# Design review: an antibody Fv against thioredoxin

The starting design was an antibody Fv modelled against a flowering-plant thioredoxin. Every structure here was computed, and every effect on binding came from a prediction model's assessment of the interface, not from measurement.

Target sequence: MAAGEGQVIAPNSVDEWKQLFQKGVESNKLVVVDFTASWCGPCRFIAPILAEIAKKTPHVIVAKVDVDELKVLTAYCLLYCIPLYISQPVAAEFGVEAMPTFVFLKEGKEIDRVVGARKEELQAKITQHGTVVA

Starting design: VH: EVQLVESGGGLVQPGGSLRLSCAASGFTGPTYLAHWVRQAPGKGLEWVAGIILSWGRGYYADSVKGRFTISADTSKNTAYLQMNSLRAEDTAVYYCARGEGKDDAFFAYWGQGTLVTVSS VL: DIQMTQSPSSLSASVGDRVTITCRASQDVYNDLAWYQQKPGKAPKLLISWGDRLQSGVPSRFSGSGSGTDFTLTISSLQPEDFATYYCQQAFDLLGTFGQGTKVEIK

In silico complex, binder last:
């Protein structure tokens, strides 16, 4: 059994997040990222549901990224493309504006998302996108 | 011992501005949010604004949107409320309120309040 | 926006009475509900978190119950120091909406 299969993976550092992202690209697996926060009520509601889904779909990489714990430096192009580096949550890079938001990635590209603790929609989209393409 | 100390209240004319500060100390667990809650004389509690400290994103009650700005300086453990275009109905005691850890959403800690009076 | 409605707005009771205050949310807030006590001239004090979790140092005569949209604060035997205003607050979203308060007065 490969490490992390059947579990919700919680990167504890930017490097771990980048490794997880790259693993998704290299494996050609669906990656579902739960952008969450510890103070978010709907996030606490959906968390056990996501954990159960991860157990039932070990071929899908399921991760959670806490908006308060992981930040990256993002370069912005200002006047004459002089870079401005701003530290911001990983969630901001994906345009996440509400928690929870579930972002579906294939080959490093967002192909879908679910905004809010929408159990039925989350399960349906994991099934839809988690089907192996021959 | 967690302490929240508000400052910056006072008397101001309608249309004026005031900046409140809330200095925080003594937290032993992680903290994620800071809030301002006000209470007009003889009235109930009204949540005014909150900020996600890690993100710097503020949220506001409709009654103050566009006029008030919440901010924080996490290196100083201090949250601020910039109040512009003040009106008589903004007269209130302003409290800062915070939680801690997994219970951060609940206001276990309150300051003593700072009085803002808006009158001509 | 989540609205919180408390009932009653005020009540009169005697020492020793069982007092019940209700709070209704306009949508499901699960168990993300707090109760606060406030005495005149003082900051509010958190009594109950998570709908039913009694805060440290709060007397056991206070209890919370309910989930979803309907919540109750109960004081099993009212004491002289319990005359105060009580507020519920949803903690489900960032807007932290309070109920309008219930004033408990001595009869």

Binder residues carry H: for the heavy chain or L: for the light chain, and residues without a prefix belong to the target. Numbering runs sequentially along each chain, not by an antibody scheme.

The Fv sat around W39, a tryptophan on a target loop, with H:Y32, H:L33, H:I52 and L:L94 against it. H:Y32 also met D68. In CDR-H2, H:S54 hydrogen-bonded to D68 and made a backbone hydrogen bond with K71, while H:W55 lay over the nonpolar V67, P89 and M99. The light chain covered the helix following W39: L:F92 rested on G41 and P42, L:Y30 on F45, and L:W50 on R44, which also formed a salt bridge with L:D32.

## CDR-H3, CDR-L2 and the E97 loop

Step 1 made the edit H:D104S in CDR-H3, where the aspartate had only grazed W39. Predicted affinity rose sharply, and the edit was carried forward. The serine's contact with W39 was just as marginal, so the contacts did not explain the gain. One possibility is that a small neutral side chain cost less to shield from water than a carboxylate with no positive partner on the target.

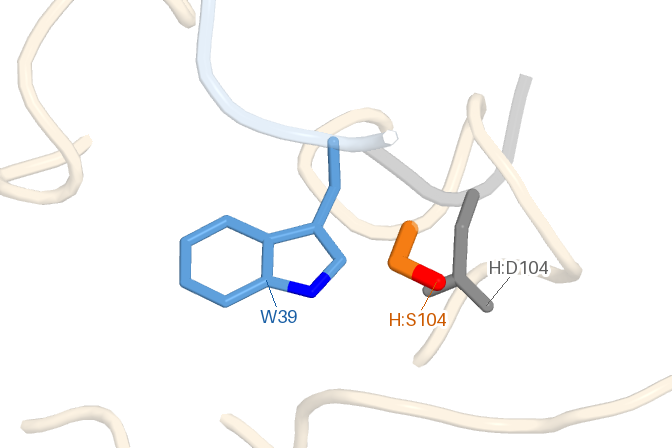
H:D104S beside target W39, with the old side chain in gray, the new one in orange and the target residue in blue. Dashes in these pictures mark polar contacts in a single prediction; some don't hold up in repeat predictions, and the text doesn't count them.

Step 2 tried L:G51A in CDR-L2, at a glycine with no consistent contact with the target. Predicted affinity was essentially unchanged, and the glycine stayed. The alanine did not engage the target either, which suggests that its methyl group was accommodated but had nothing to contribute.

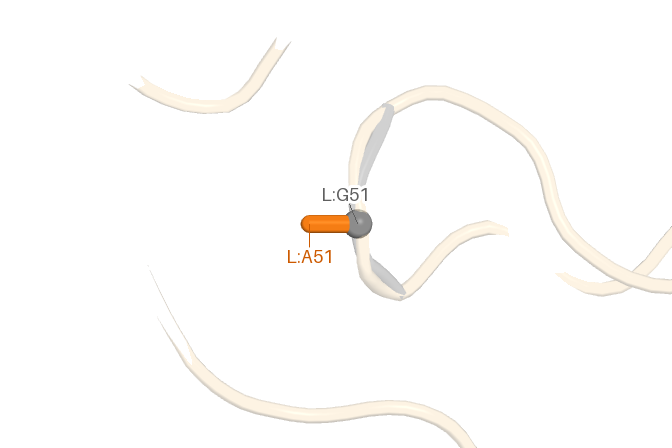
L:G51A, with the old binder laid onto the new pose and no target residue near enough to draw.

Step 3 combined H:R57K/L:A91S. The CDR-H2 arginine had lain against E97 and hydrogen-bonded to its backbone, while the CDR-L3 alanine had no regular target partner. The pair outperformed the best design so far in silico, and both edits were kept. The lysine remained against E97 but traded the backbone bond for a salt bridge, and L:S91 stayed clear of the target. The charge pair is the more visible explanation, although neither edit was tested alone.

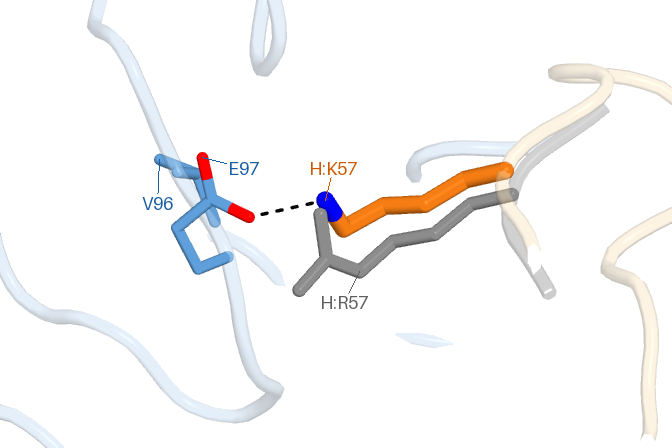
H:R57K with target V96 and E97.

## W39 and the neighbouring helix

Step 4 introduced H:L33K in CDR-H1, replacing a leucine that rested against W39. Predicted affinity decreased, so the leucine was retained. The lysine still lay against the tryptophan. Its methylene groups can stand in for part of a leucine, but its charged tip was probably a poor fit among the largely nonpolar side chains around the indole ring.

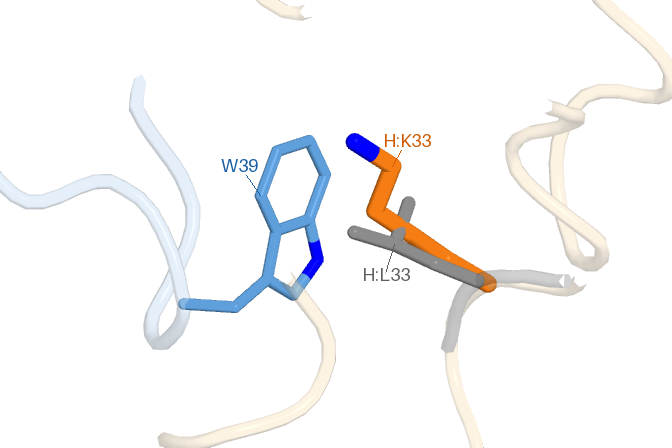
H:L33K next to target W39.

Step 5 placed two isoleucines, H:G101I/L:N31I. The CDR-H3 glycine had brushed W39, and the CDR-L1 asparagine had leaned on F45. The variant was predicted to destabilize the complex substantially and was dropped. Neither isoleucine held a contact with the target, and H:W55 lost one it had been making with A91. Bulky, beta-branched residues may have reshaped the loops, particularly where glycine had left the backbone free, but the loss could not be assigned to either edit.

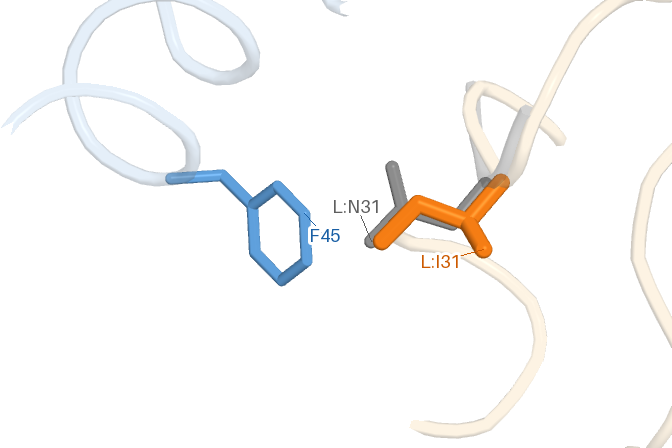
L:N31I and target F45, with the old binder laid onto the new pose.

Step 6, H:L33Y/L:L94I, changed a leucine in each chain, both of them in contact with W39. It underperformed by a wide margin in silico, and both leucines stayed. The model could not place this binder reliably, so there were no new contacts to interpret. A larger ring at one position or altered branching at the other might have crowded the tryptophan.

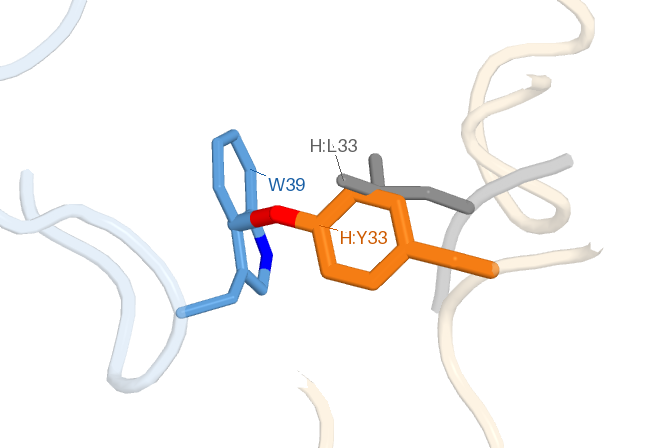
H:L33Y shown with target W39.

Step 7 made the edit L:F92S in CDR-L3, where the phenylalanine sat against P42. Predicted affinity increased, and this variant became the best design so far. The serine only skimmed P42, but L:Y30 gained contacts with P42 and A117. Removing the large ring may have let that tyrosine settle closer to the target. L:R53 also came near R44, a pairing of like charges that was presumably unfavorable but did not cancel the gain.

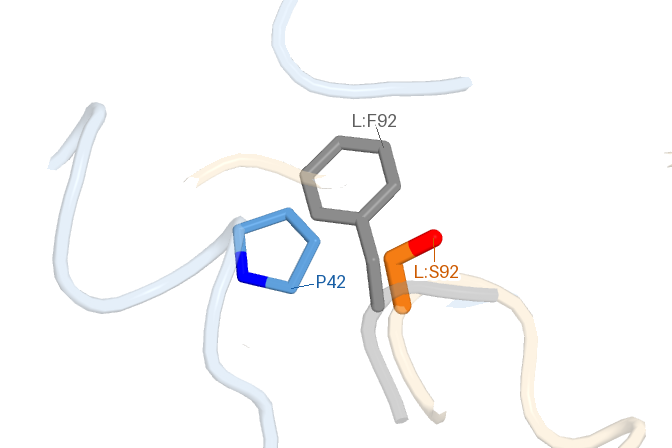
L:F92S beside target P42.

## The CDR-H2 face

Step 8 paired H:W55L/H:G99V. By this point the tryptophan covered V67, P89, A91 and A92, whereas the CDR-H3 glycine had no lasting target contact. Predicted affinity fell steeply, and neither edit was adopted. The leucine kept V67, P89 and A92 but did not reach A91, and the valine found no partner on the target.

Contacts also shifted elsewhere. H:S54 lost its backbone hydrogen bond with K71 and bonded to the backbone of V67, H:K102 gained a backbone hydrogen bond with S38, and L:S92 closed onto P42. Meanwhile H:S104 came away from W39, and L:Y30 from A117. This pattern suggests that the Fv had reseated, whether because leucine filled the nonpolar patch less well, because valine distorted CDR-H3, or both.

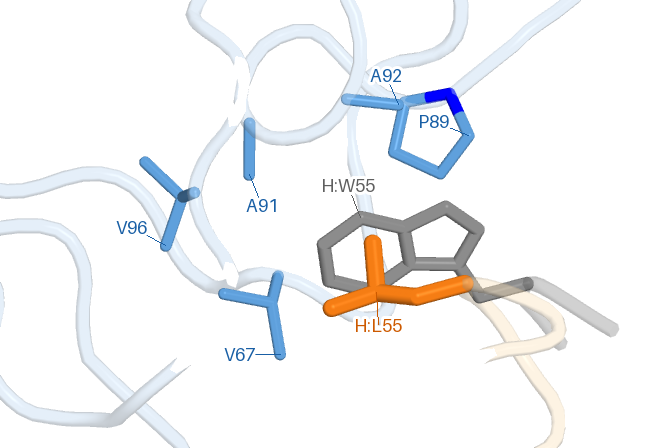
H:W55L among target V67, P89, A91, A92 and V96.

Step 9 tested H:Y59G, removing a tyrosine that hydrogen-bonded to the backbone of E97. The edit was predicted to destabilize the complex and was set aside. Glycine made no sustained contact with the target. The missing hydrogen bond is the simplest explanation, though a more flexible backbone could also have contributed.

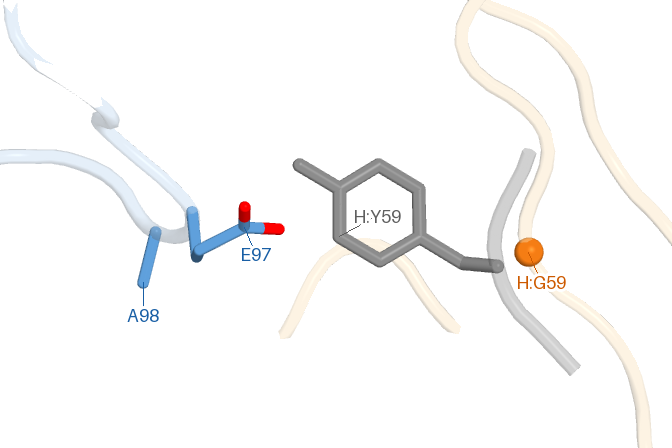
H:Y59G with target E97 and A98.

Step 10 was H:S54K. The serine had touched D68 and hydrogen-bonded to it, in addition to its backbone bond with K71. Predicted affinity held about level, and the serine remained. Lysine preserved the D68 contact and the K71 bond, but it lost the hydrogen bond to D68 and formed no salt bridge in its place. That hydrogen bond therefore appeared dispensable, or else a looser attraction between the opposite charges made up for it.

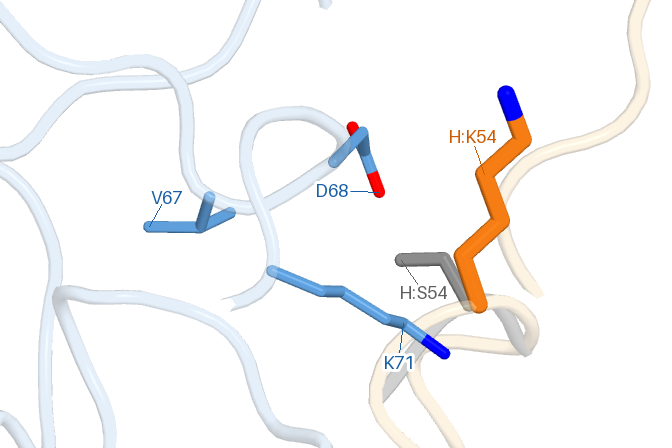
H:S54K near target V67, D68 and K71.

## The light-chain edge and the W39 and E97 loops

Step 11 put L:W50D into CDR-L2, where the tryptophan by then rested on G41. The variant performed on a par with the best design so far in silico and was not carried forward. The aspartate formed a salt bridge with R44, L:R53 was no longer close to that arginine, and L:Y30 gained a hydrogen bond to the backbone of A117. These polar gains may have been offset by the loss of aromatic packing and the cost of stripping water from the new charge.

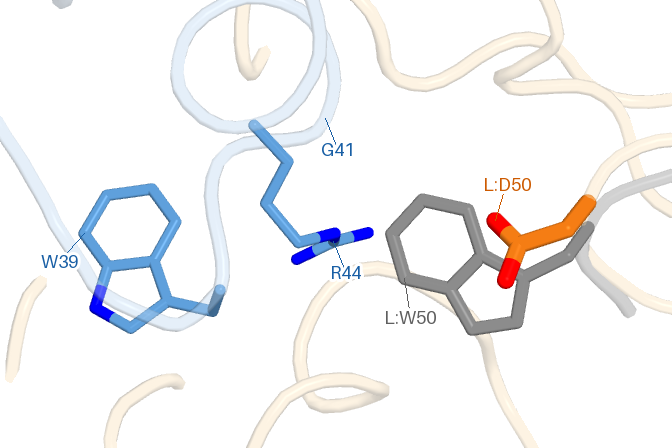
L:W50D with target W39, G41 and R44.

Step 12 combined H:L33P/L:S92F, replacing the leucine against W39 and restoring phenylalanine where serine lightly touched P42. Predicted affinity decreased greatly, and the pair was rejected. No dependable binding geometry emerged from which to read contacts. Step 7 had already shown phenylalanine to be the less favored residue at L:92. The larger loss here suggests that proline added a penalty, perhaps by restricting the CDR-H1 backbone and offering less surface to W39.

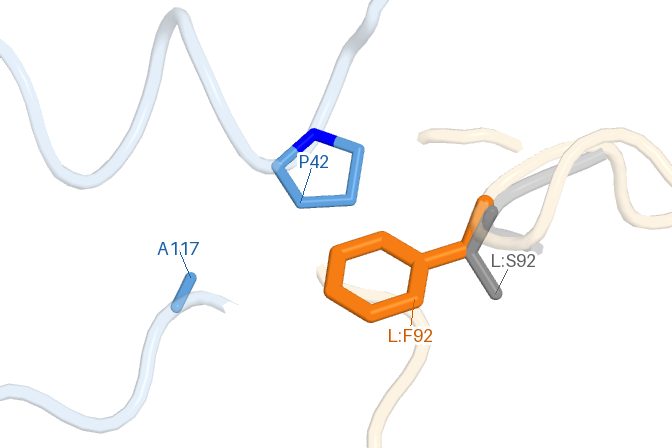
L:S92F with target P42 and A117, the variant laid onto the earlier design's pose.

Step 13 changed the same W39-facing leucine on its own, with H:L33E. Predicted affinity fell a long way, and leucine was again retained. The glutamate still met W39, but H:S104 lost its contact with that residue. As with lysine in step 4, the likely cost was a charge in nonpolar surroundings. Glutamate may have fared worse because its shorter side chain gave the charge less reach toward water.

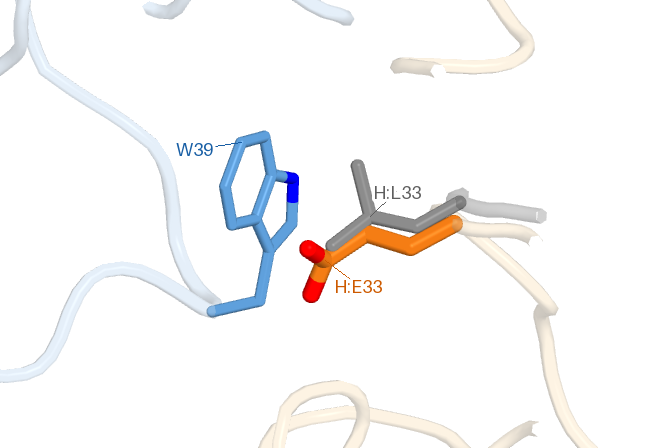
H:L33E next to target W39.

Step 14 made the edit H:K57V, at the lysine that lay along E97 and formed a salt bridge with it. This variant heavily underperformed in silico, so the lysine stayed. Valine had no persistent target contact. Elsewhere, L:D32 gained a hydrogen bond to the backbone of G41 and L:R53 moved away from R44, without making up the difference. Arginine and lysine had both reached E97, so this position appeared to need length and positive charge.

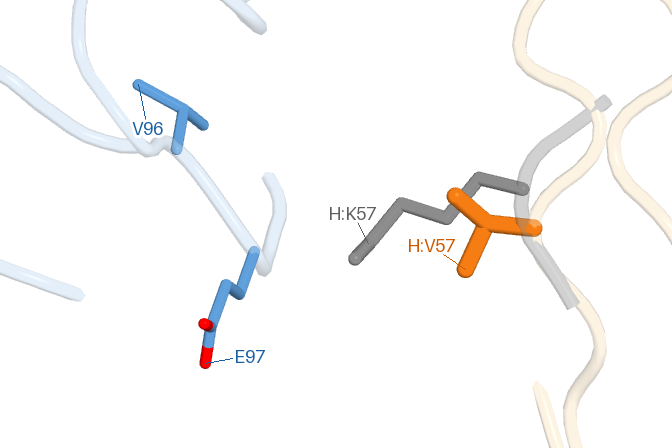
H:K57V alongside target V96 and E97.

Step 15 tried L:L94F in CDR-L3, where the leucine bordered W39. Predicted affinity stayed about the same, and the edit was not taken up. The phenylalanine kept W39 and extended to C40, A98 and M99. There seemed to be room for a larger nonpolar side chain, but the contacts did not explain why its wider reach brought no benefit.

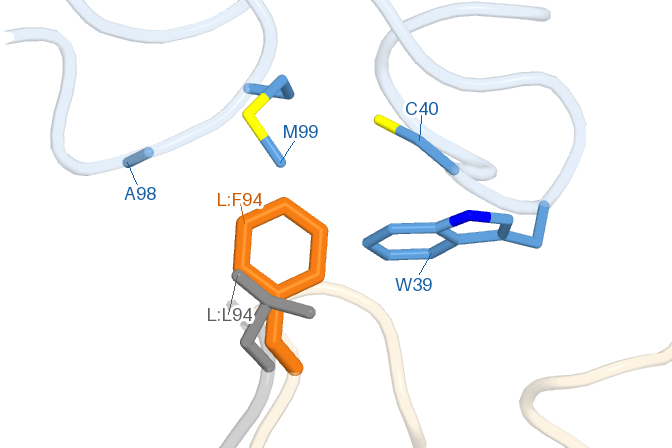
L:L94F among target W39, C40, A98 and M99.

## The whole interface

The best design overall came from step 7 and carried H:R57K/H:D104S/L:A91S/L:F92S. It far outperformed the starting design in silico, and its interface was modelled with confidence.

Final design: VH: EVQLVESGGGLVQPGGSLRLSCAASGFTGPTYLAHWVRQAPGKGLEWVAGIILSWGKGYYADSVKGRFTISADTSKNTAYLQMNSLRAEDTAVYYCARGEGKDSAFFAYWGQGTLVTVSS VL: DIQMTQSPSSLSASVGDRVTITCRASQDVYNDLAWYQQKPGKAPKLLISWGDRLQSGVPSRFSGSGSGTDFTLTISSLQPEDFATYYCQQSSDLLGTFGQGTKVEIK

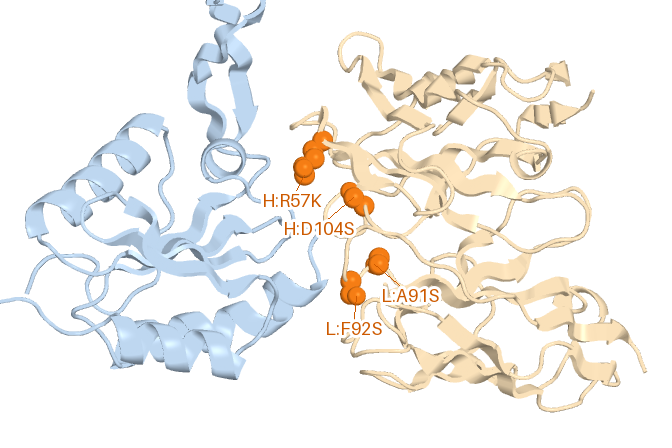
The final complex, with the target in pale blue, the binder in pale orange and the side chains that differ from the start as orange spheres.

## What this target wants from a binder

The predictions favored uncharged surroundings for W39, supplied by H:Y32, H:L33, H:I52, H:S104 and L:L94. Leucine was the best residue tried at H:33, serine was strongly preferred to aspartate at H:104, and L:94 accepted either leucine or phenylalanine.

CDR-H2 carried much of the remaining interface. The E97 loop was best served by a long, positive side chain at H:57 and a hydrogen-bonding tyrosine at H:59. H:W55 covered the nonpolar patch of V67, P89, A91 and A92, although its contribution was never isolated. H:54 kept its backbone bond with K71 as either serine or lysine. Along the helix, the predictions favored a small serine over phenylalanine at L:92, with L:Y30 spanning P42, F45 and A117, while tryptophan and aspartate did about equally well at L:50.

The predictions argued against a charge of either sign at H:33 and against trimming H:57 to valine or H:59 to glycine. Tyrosine or proline at H:33, and branched replacements for H:G99 or H:G101, also warrant caution, though they appeared only in paired edits. An added salt bridge or broader packing was not always enough to raise predicted affinity.